Mutating an antibody Fv against a cold-shock protein

The target was a cold-shock protein from Gammaproteobacteria.

Target sequence: MERLTGKVKWFNDAKGLGFIKREEDSDVFVHYKSIACDGHKTLRKGQAVSFCLSDTDFGLQAIEVQIEKEAQLAASVSH

Starting Fv, numbered sequentially along each chain: VH: EVQLVESGGGLVQPGGSLRLSCAASGYTFTSLIIHWVRQAPGKGLEWVGMINPRNGKIRFNPNFKDRFTISADTSKNTAYLQMNSLRAEDTAVYYCATGESGTAAFGYWGQGTLVTVSS VL: DIQMTQSPSSLSASVGDRVTITCKSSQSIYDDDYGINLLAWYQQKPGKAPKLLIYWADTLESGVPSRFSGSGSGTDFTLTISSLQPEDFATYYCQQAKGAVYTFGQGTKVEIK

Predicted structure:
Amino acid sequence: MERLTGKVKWFNDAKGLGFIKREEDSDVFVHYKSIACDGHKTLRKGQAVSFCLSDTDFGLQAIEVQIEKEAQLAASVSH
Amino acid sequence: EVQLVESGGGLVQPGGSLRLSCAASGYTFTSLIIHWVRQAPGKGLEWVGMINPRNGKIRFNPNFKDRFTISADTSKNTAYLQMNSLRAEDTAVYYCATGESGTAAFGYWGQGTLVTVSS
Amino acid sequence: DIQMTQSPSSLSASVGDRVTITCKSSQSIYDDDYGINLLAWYQQKPGKAPKLLIYWADTLESGVPSRFSGSGSGTDFTLTISSLQPEDFATYYCQQAKGAVYTFGQGTKVEIK
Repeated sequence: MERLTGKVKWFNDAKGLGFIKREEDSDVFVHYKSIACDGHKTLRKGQAVSFCLSDTDFGLQAIEVQIEKEAQLAASVSH
Repeated sequence: EVQLVESGGGLVQPGGSLRLSCAASGYTFTSLIIHWVRQAPGKGLEWVGMINPRNGKIRFNPNFKDRFTISADTSKNTAYLQMNSLRAEDTAVYYCATGESGTAAFGYWGQGTLVTVSS
Repeated sequence: DIQMTQSPSSLSASVGDRVTITCKSSQSIYDDDYGINLLAWYQQKPGKAPKLLIYWADTLESGVPSRFSGSGSGTDFTLTISSLQPEDFATYYCQQAKGAVYTFGQGTKVEIK
């Protein structure tokens, strides 16, 4: 299963729902249950994430969503 | 930006056939479900059906299943509504619509194409 | 099929009024798996395609003015315009997506005096 990258567009903590924006493609729905972390399952606007796609009756959903380290992104830019 | 453009509407006699096209751009065509929605003059909105271009799955409003067919051509980024055995009550503006995955709502609509079924 | 019934069918109001439109479904449109109500609200002006205002019953579509809000759960839903503006003269539709067949309410025409 191919892993994709994107950035959190917005996430509603109370409902556990949000969207991941992708460069030059449609936004992808994310539910808190699909966030792959041990603690509090939440996302924040602007976080870099990786994920897989899954088909649903309502279109594509992000699954196995992982928050990527900001320090790696900063290091890449500093070249 | 997501854009949808319908074409193929026109005047047709009862019992006739017509194929509508919905040309999509501004996103990966297989990423979103395409819906057809119609509106008779002075009336409300009626869902006709949908296609998921990623896997080819189709759902229809039962009122249309025997007479209408939905398809998509991913090489042309286009969905189609084939309408057969047309009746006067099929006179309507036909829209194609789509929306962000998971919303189950239509954030993007074409301009509509008018189909008139009249002798 | 899940039937959607809107009230009122039409109304007249003045600029600045609070307007409330209701939508009732014949059965629950709450999705247990995702914890959402599969209900959207649309605005349509004459000669134009509908415009999405609200999805998931209470989530405002990007670019839609904050005077629009949605509420409700299960079978009973409300669209509120907190302070009616001249550009809000339109017909409003609710739509459900829980059933295999998507259905719309019959519409509510809002006329401005």

All structures and outcomes here were predicted by computation, and none was measured in an experiment.

Round 1 tested VH S31N in CDR-H1, and predicted affinity did not depart from that of the starting sequence. Asparagine kept the serine's hydrogen bond to target D25 and added contact with target L60, while VH S101 lost its hydrogen bond to the backbone of target F29. Either small polar residue seemed to serve, and the mutation was not kept.

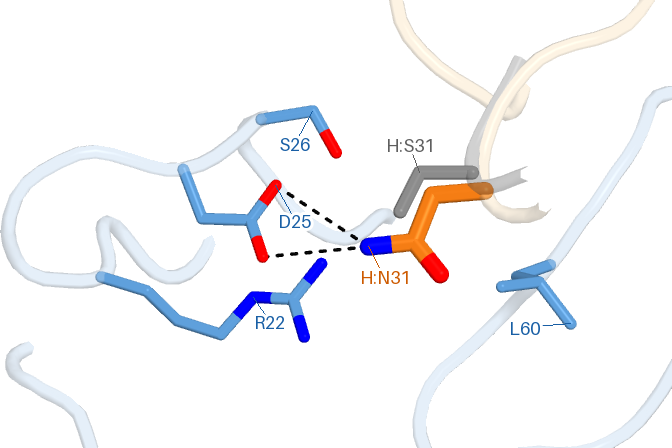
VH S31N near target R22, D25, S26 and L60, with the old side chain in gray, the new one in orange and target residues in blue. Only one of the repeated predictions is pictured each time, with dashes for its possible hydrogen bonds; a bond that most other predictions lack is treated as absent in the text.

Round 2 paired VH S101I with VL I36M, and the bottom line was far poorer predicted binding. In the parent sequence, VH S101 in CDR-H3 lay against target G59 and L60 and hydrogen-bonded to the backbone of F29 and L60, while VL I36 in CDR-L1 touched target L17. The variant could not be placed reliably on the target. A branched side chain may not have fitted so near the target backbone, but the methionine could also have contributed. Both were discarded.

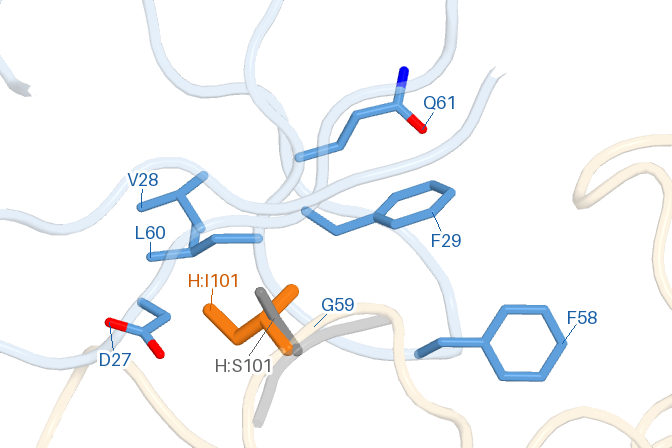
VH S101I laid onto the parent's pose, among target F29, F58, G59 and L60.

In round 3, given VH T103L, modelled binding stayed level. Threonine and leucine at this CDR-H3 position both rested on target F19, so the larger hydrophobic group found no new partner. The bond from VH S101 to target F29 was again lost. Threonine stayed.

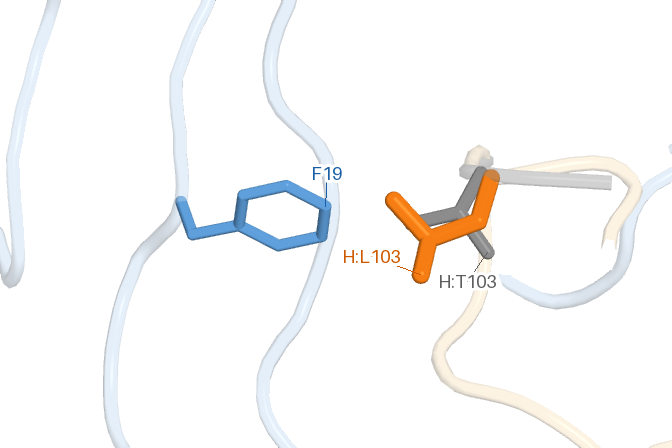
VH T103L beside target F19.

Round 4 made VL D33Q/I36Y, and the predicted association was stronger than in the parent sequence. VL residue 33 only grazed target H31 and K33, as either aspartate or glutamine. Tyrosine at VL 36 kept the contact with target L17 and also reached F29. Broader coverage of this hydrophobic patch was a plausible cause, although the two CDR-L1 mutations were not tested separately. Both entered the parent sequence.

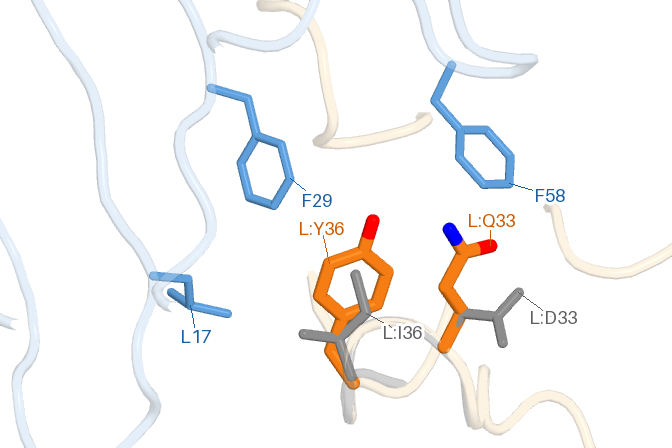
VL D33Q/I36Y, with target L17, F29 and F58.

With VH S101G in round 5, the Fv was predicted to bind more tightly. The serine's hydrogen bonds to the target backbone disappeared, and glycine only brushed target F19, F29, F58, G59 and L60. Elsewhere, VH S31 gained a hydrogen bond to target R22. Removing the side chain may have relieved crowding or let CDR-H3 take a more suitable backbone shape, outweighing the lost bonds. The glycine was carried forward.

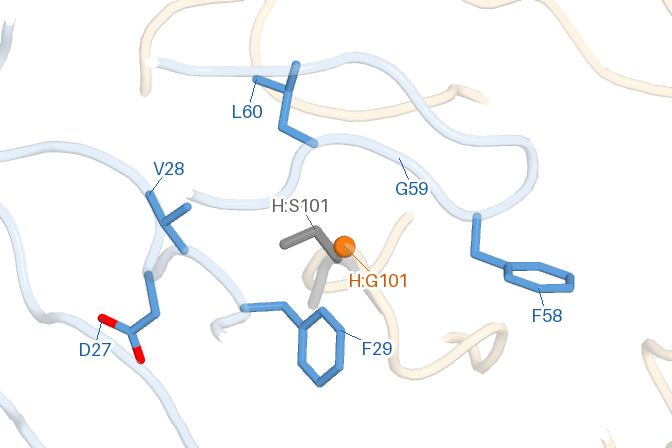
VH S101G, with target F29, F58, G59 and L60.

Round 6 tested VL Y34N/Y36Q, and predicted affinity declined steeply from the parent sequence. VL Y34 had lain against target F29, H31 and Q61 and hydrogen-bonded to Q61, while VL Y36 had covered target L17 and F29. The two amides made only glancing contact, and VH S31 lost its bonds to target R22 and D25. Smaller polar groups probably could not replace the broad rings on this surface, though the share of each mutation was unknown. Both tyrosines stayed.

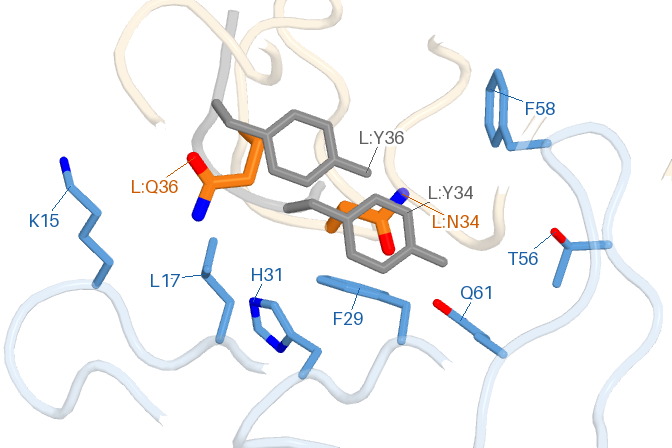
VL Y34N/Y36Q, with target L17, F29, H31 and Q61.

Round 7 combined VH R54S/G101K with VL Y102F, and the result was much poorer predicted binding. VH R54 in CDR-H2 had formed a salt bridge with target D55 and leaned on L60, whereas VL Y102 in CDR-L3 had only skimmed target D57 and F58. No dependable model of the complex emerged. Losing the salt bridge and putting a long charged side chain at VH 101 were both plausible causes, but the three mutations could not be disentangled. None was kept.

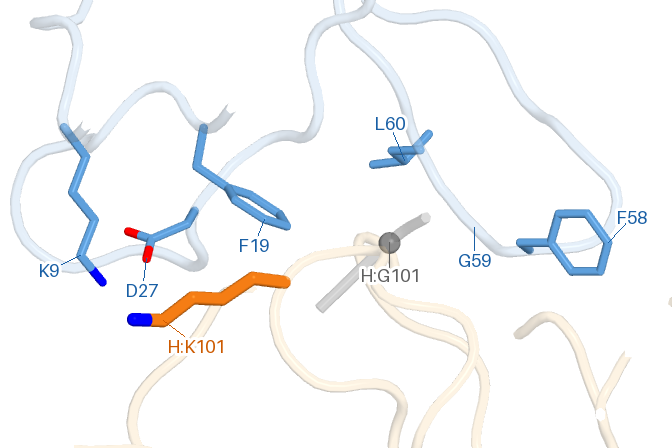
VH G101K laid onto the parent's pose, near target F19, D27, F58, G59 and L60.

In round 8, given VL G35D, computed binding held steady. Neither glycine nor aspartate made a consistent contact from this CDR-L1 position. New contacts appeared from VL Y55 to target F19 and from VL T59 to target W10, without a net benefit. The parent sequence was unchanged.

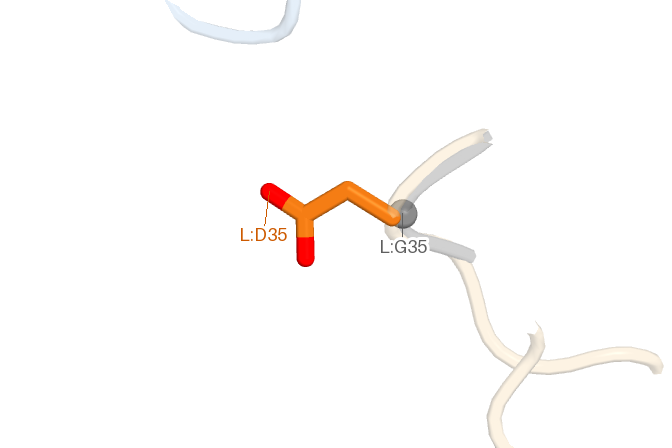
VL G35D, with no target residue close enough to be drawn.

Round 9 joined VH L32Y with VL G35D/G99N, and the variant was predicted to hold the target more strongly than the parent sequence did. VH Y32 in CDR-H1 rested on target S26 as leucine had, and VL residue 99 in CDR-L3 stayed clear of the target. This time VL D35 formed a salt bridge with target K33. VL Q33 gained a backbone hydrogen bond to the same lysine, and VL A97 and A100 met target F58 and D57, respectively.

On the other side, VH S31 lost its bonds to target R22 and D25, and VH T28 lost its backbone bond to D25. The pattern suggested a shift toward the light chain. Since G35D alone had been neutral, the gain seemed to need at least one of the other mutations. All three were carried forward.

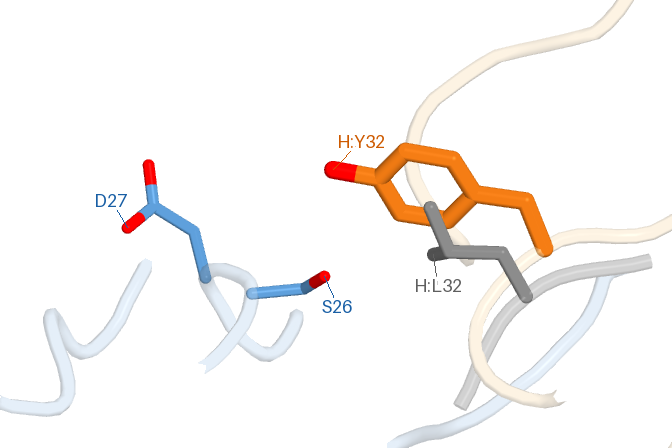
VH L32Y beside target S26 and D27.

With VH Y32H and VL Y36D in round 10, the Fv appeared in the model to bind less tightly. Histidine kept little of the contact with target S26, and aspartate exchanged the contact with target L17 for a salt bridge to K15. CDR-H3 also shifted, gaining contacts with target F29 and Q61 but losing those from VH E100 to target F19 and from VH G102 to the F58 backbone. The new bonds apparently did not cover the losses, and neither mutation could be singled out. Both were dropped.

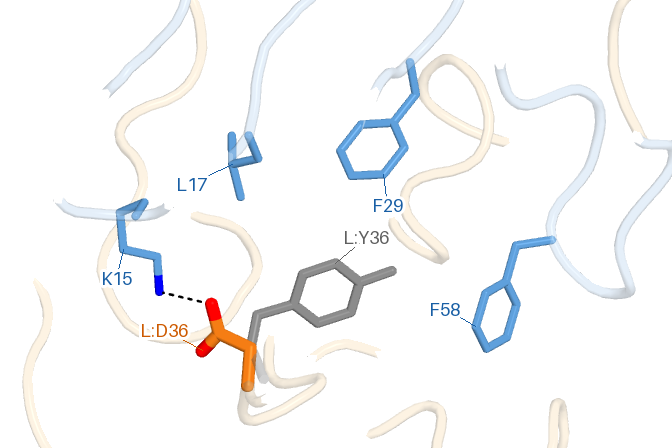
VL Y36D, with target K15, L17, F29 and F58.

Round 11 tested VH G102D, and predicted affinity fell below that of the parent sequence. The glycine had made a backbone-to-backbone hydrogen bond with target F58. Aspartate instead pressed against target F29 and F58 and hydrogen-bonded to Q61. VH S31 regained its bond to target D25, while VL A97 lost touch with F58. The cost of burying a charge between aromatic rings, along with the lost backbone bond, probably outweighed the added contacts. Glycine stayed.

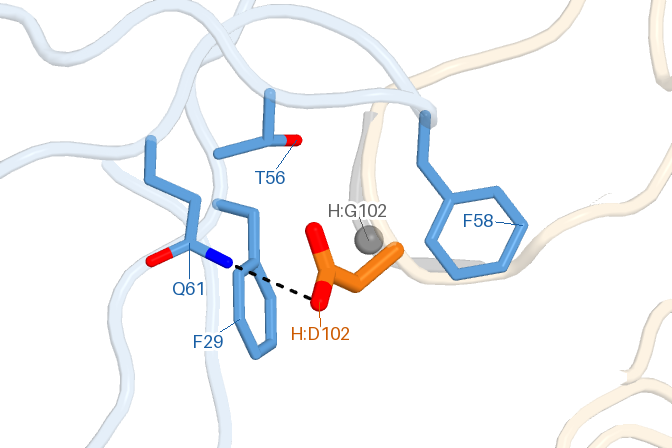
VH G102D among target F29, T56, F58 and Q61.

Round 12 made VL Y102D, which came out with poorer predicted binding. In this parent sequence the tyrosine sat against target F58. Aspartate made no consistent contact, and VL A97 and A100 also came away from F58. The ring seemed to support a nonpolar CDR-L3 pocket that a short, charged side chain could not maintain. The mutation was discarded.

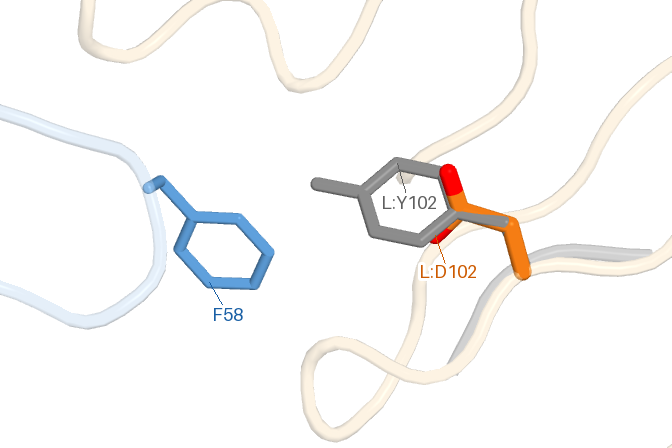
VL Y102D beside target F58.

In round 13, given VL D32Y/Y36D/D58S, expected binding stayed level. VL residue 32 went from grazing target K33 to making a backbone hydrogen bond with it. VL D36 again left target L17 for a salt bridge to K15, while VL residue 58 in CDR-L2 traded its own salt bridge with K15 for a hydrogen bond. CDR-H3 shifted much as in round 10, and VH N55 gained a bond to target D55. One aspartate may simply have taken over from another at K15, and tyrosine at VL 36 was dispensable in this combination. The set was not kept.

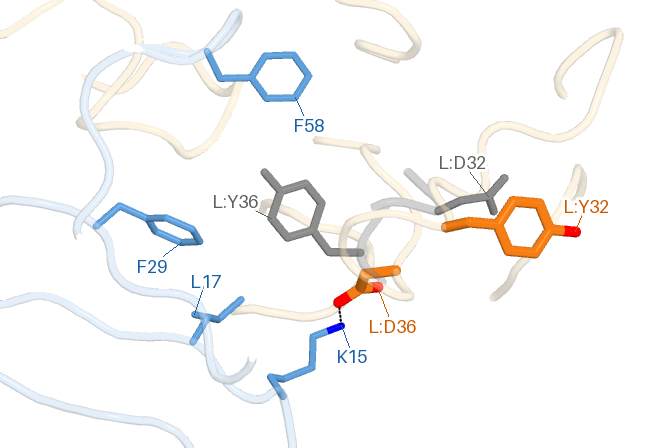
VL D32Y/Y36D, with target K15, L17, F29 and F58.

Round 14 combined VH K57R/E100R with VL Q33G, and the modelled association was weaker than in the parent sequence. VH residue 57 kept its salt bridge with target D57, and VL residue 33 kept its backbone bond to target K33. VH E100 had rested on target F19 while sitting near the like charge of D27. Arginine removed that repulsion but formed no salt bridge and scarcely reached F19. This lost contact was the most visible explanation, though the other mutations could not be excluded. None was retained.

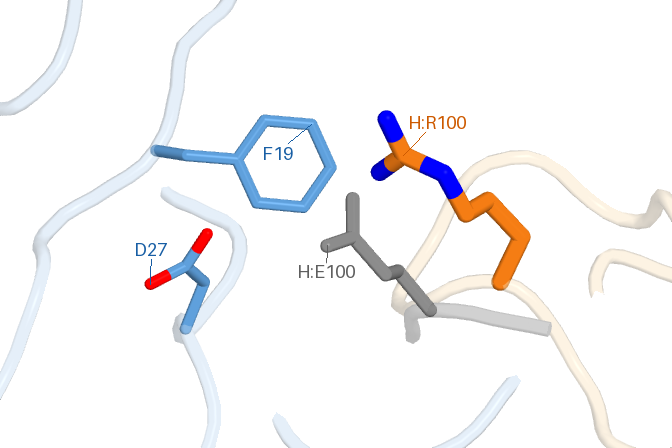
VH E100R, with target F19 and D27.

With VH R59K in round 15, the Fv was predicted to bind about as tightly as before. Lysine preserved this CDR-H2 salt bridge to target D57, suggesting that either positive side chain would do. VL A97 lost its contact with target F58 at no evident cost. Arginine stayed.

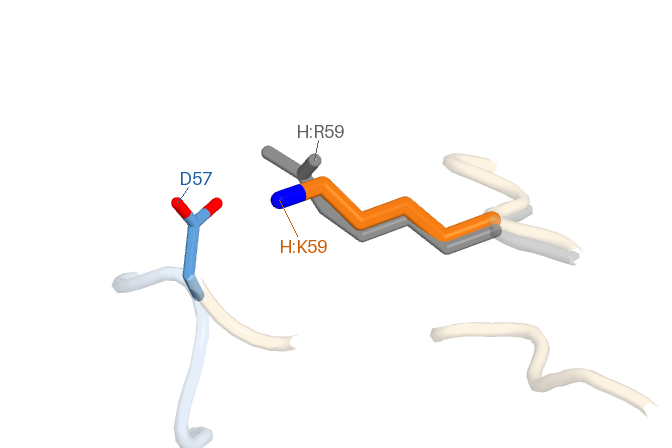
VH R59K beside target D57.

Round 16 tested VH G101W with VL Y36F, and predicted affinity dropped far below that of the parent sequence. Phenylalanine kept the tyrosine's contact with target L17. Tryptophan made firm contact with target F29, G59 and L60, where glycine had made little, but target F58 lost its backbone bond to VH G102 and its contacts with VL A97 and Y102. The bulky ring probably wedged the Fv away from F58, although the missing hydroxyl at VL 36 was not tested alone. Both mutations were discarded.

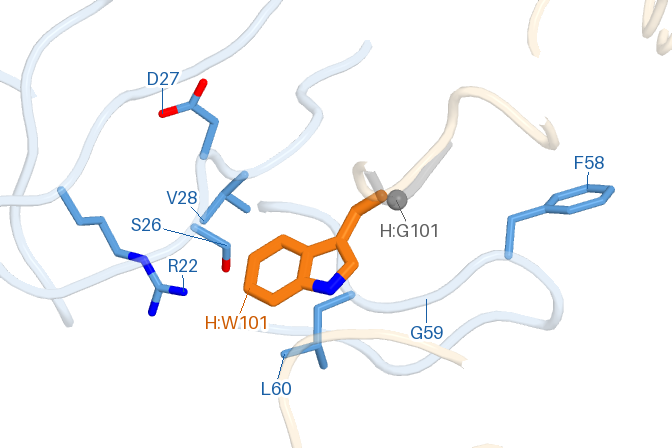
VH G101W, with target D27, F58, G59 and L60.

The best design was the one from round 9, carrying VH L32Y/S101G and VL D33Q/G35D/I36Y/G99N. It had a confidently modelled interface and was predicted to bind far better than the starting Fv.

Final sequence: VH: EVQLVESGGGLVQPGGSLRLSCAASGYTFTSYIIHWVRQAPGKGLEWVGMINPRNGKIRFNPNFKDRFTISADTSKNTAYLQMNSLRAEDTAVYYCATGEGGTAAFGYWGQGTLVTVSS VL: DIQMTQSPSSLSASVGDRVTITCKSSQSIYDDQYDYNLLAWYQQKPGKAPKLLIYWADTLESGVPSRFSGSGSGTDFTLTISSLQPEDFATYYCQQAKNAVYTFGQGTKVEIK

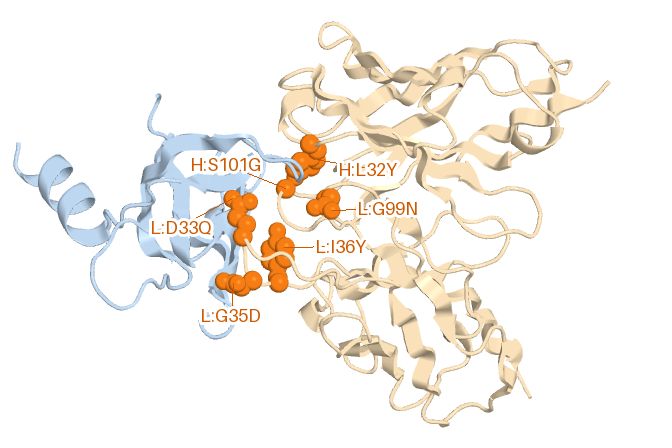
The final complex, with the target in pale blue, the Fv in pale orange and side chains that differ from the start as orange spheres.

Overall, the predictions favored enclosing target F58 with small or nonpolar residues: VH I33 and A104, and VL L38, A97, A100 and Y102, with a backbone hydrogen bond from VH G102. Aspartate at either VH 102 or VL 102 was unfavorable. VH 101 did best as glycine, and every variant with a large residue there fared far worse, though each also carried other mutations.

On the face formed by target L17, F19, F29 and H31, the predictions favored aromatic cover from VL Y34 and Y36, alongside the unvaried VL W56. Replacing both tyrosines with amides was costly, although aspartate at VL 36 was tolerated in one combination where it paired with target K15.

Around the edge, the favored design matched charges, with VH R54 at target D55, VH K57 and R59 at target D57, VL D58 at target K15 and VL D35 at target K33. Conservative swaps at VH 31, 59 and 103 offered no predicted gain. The changes to avoid were those that added contacts or charge while loosening the fit around target F58 and F19.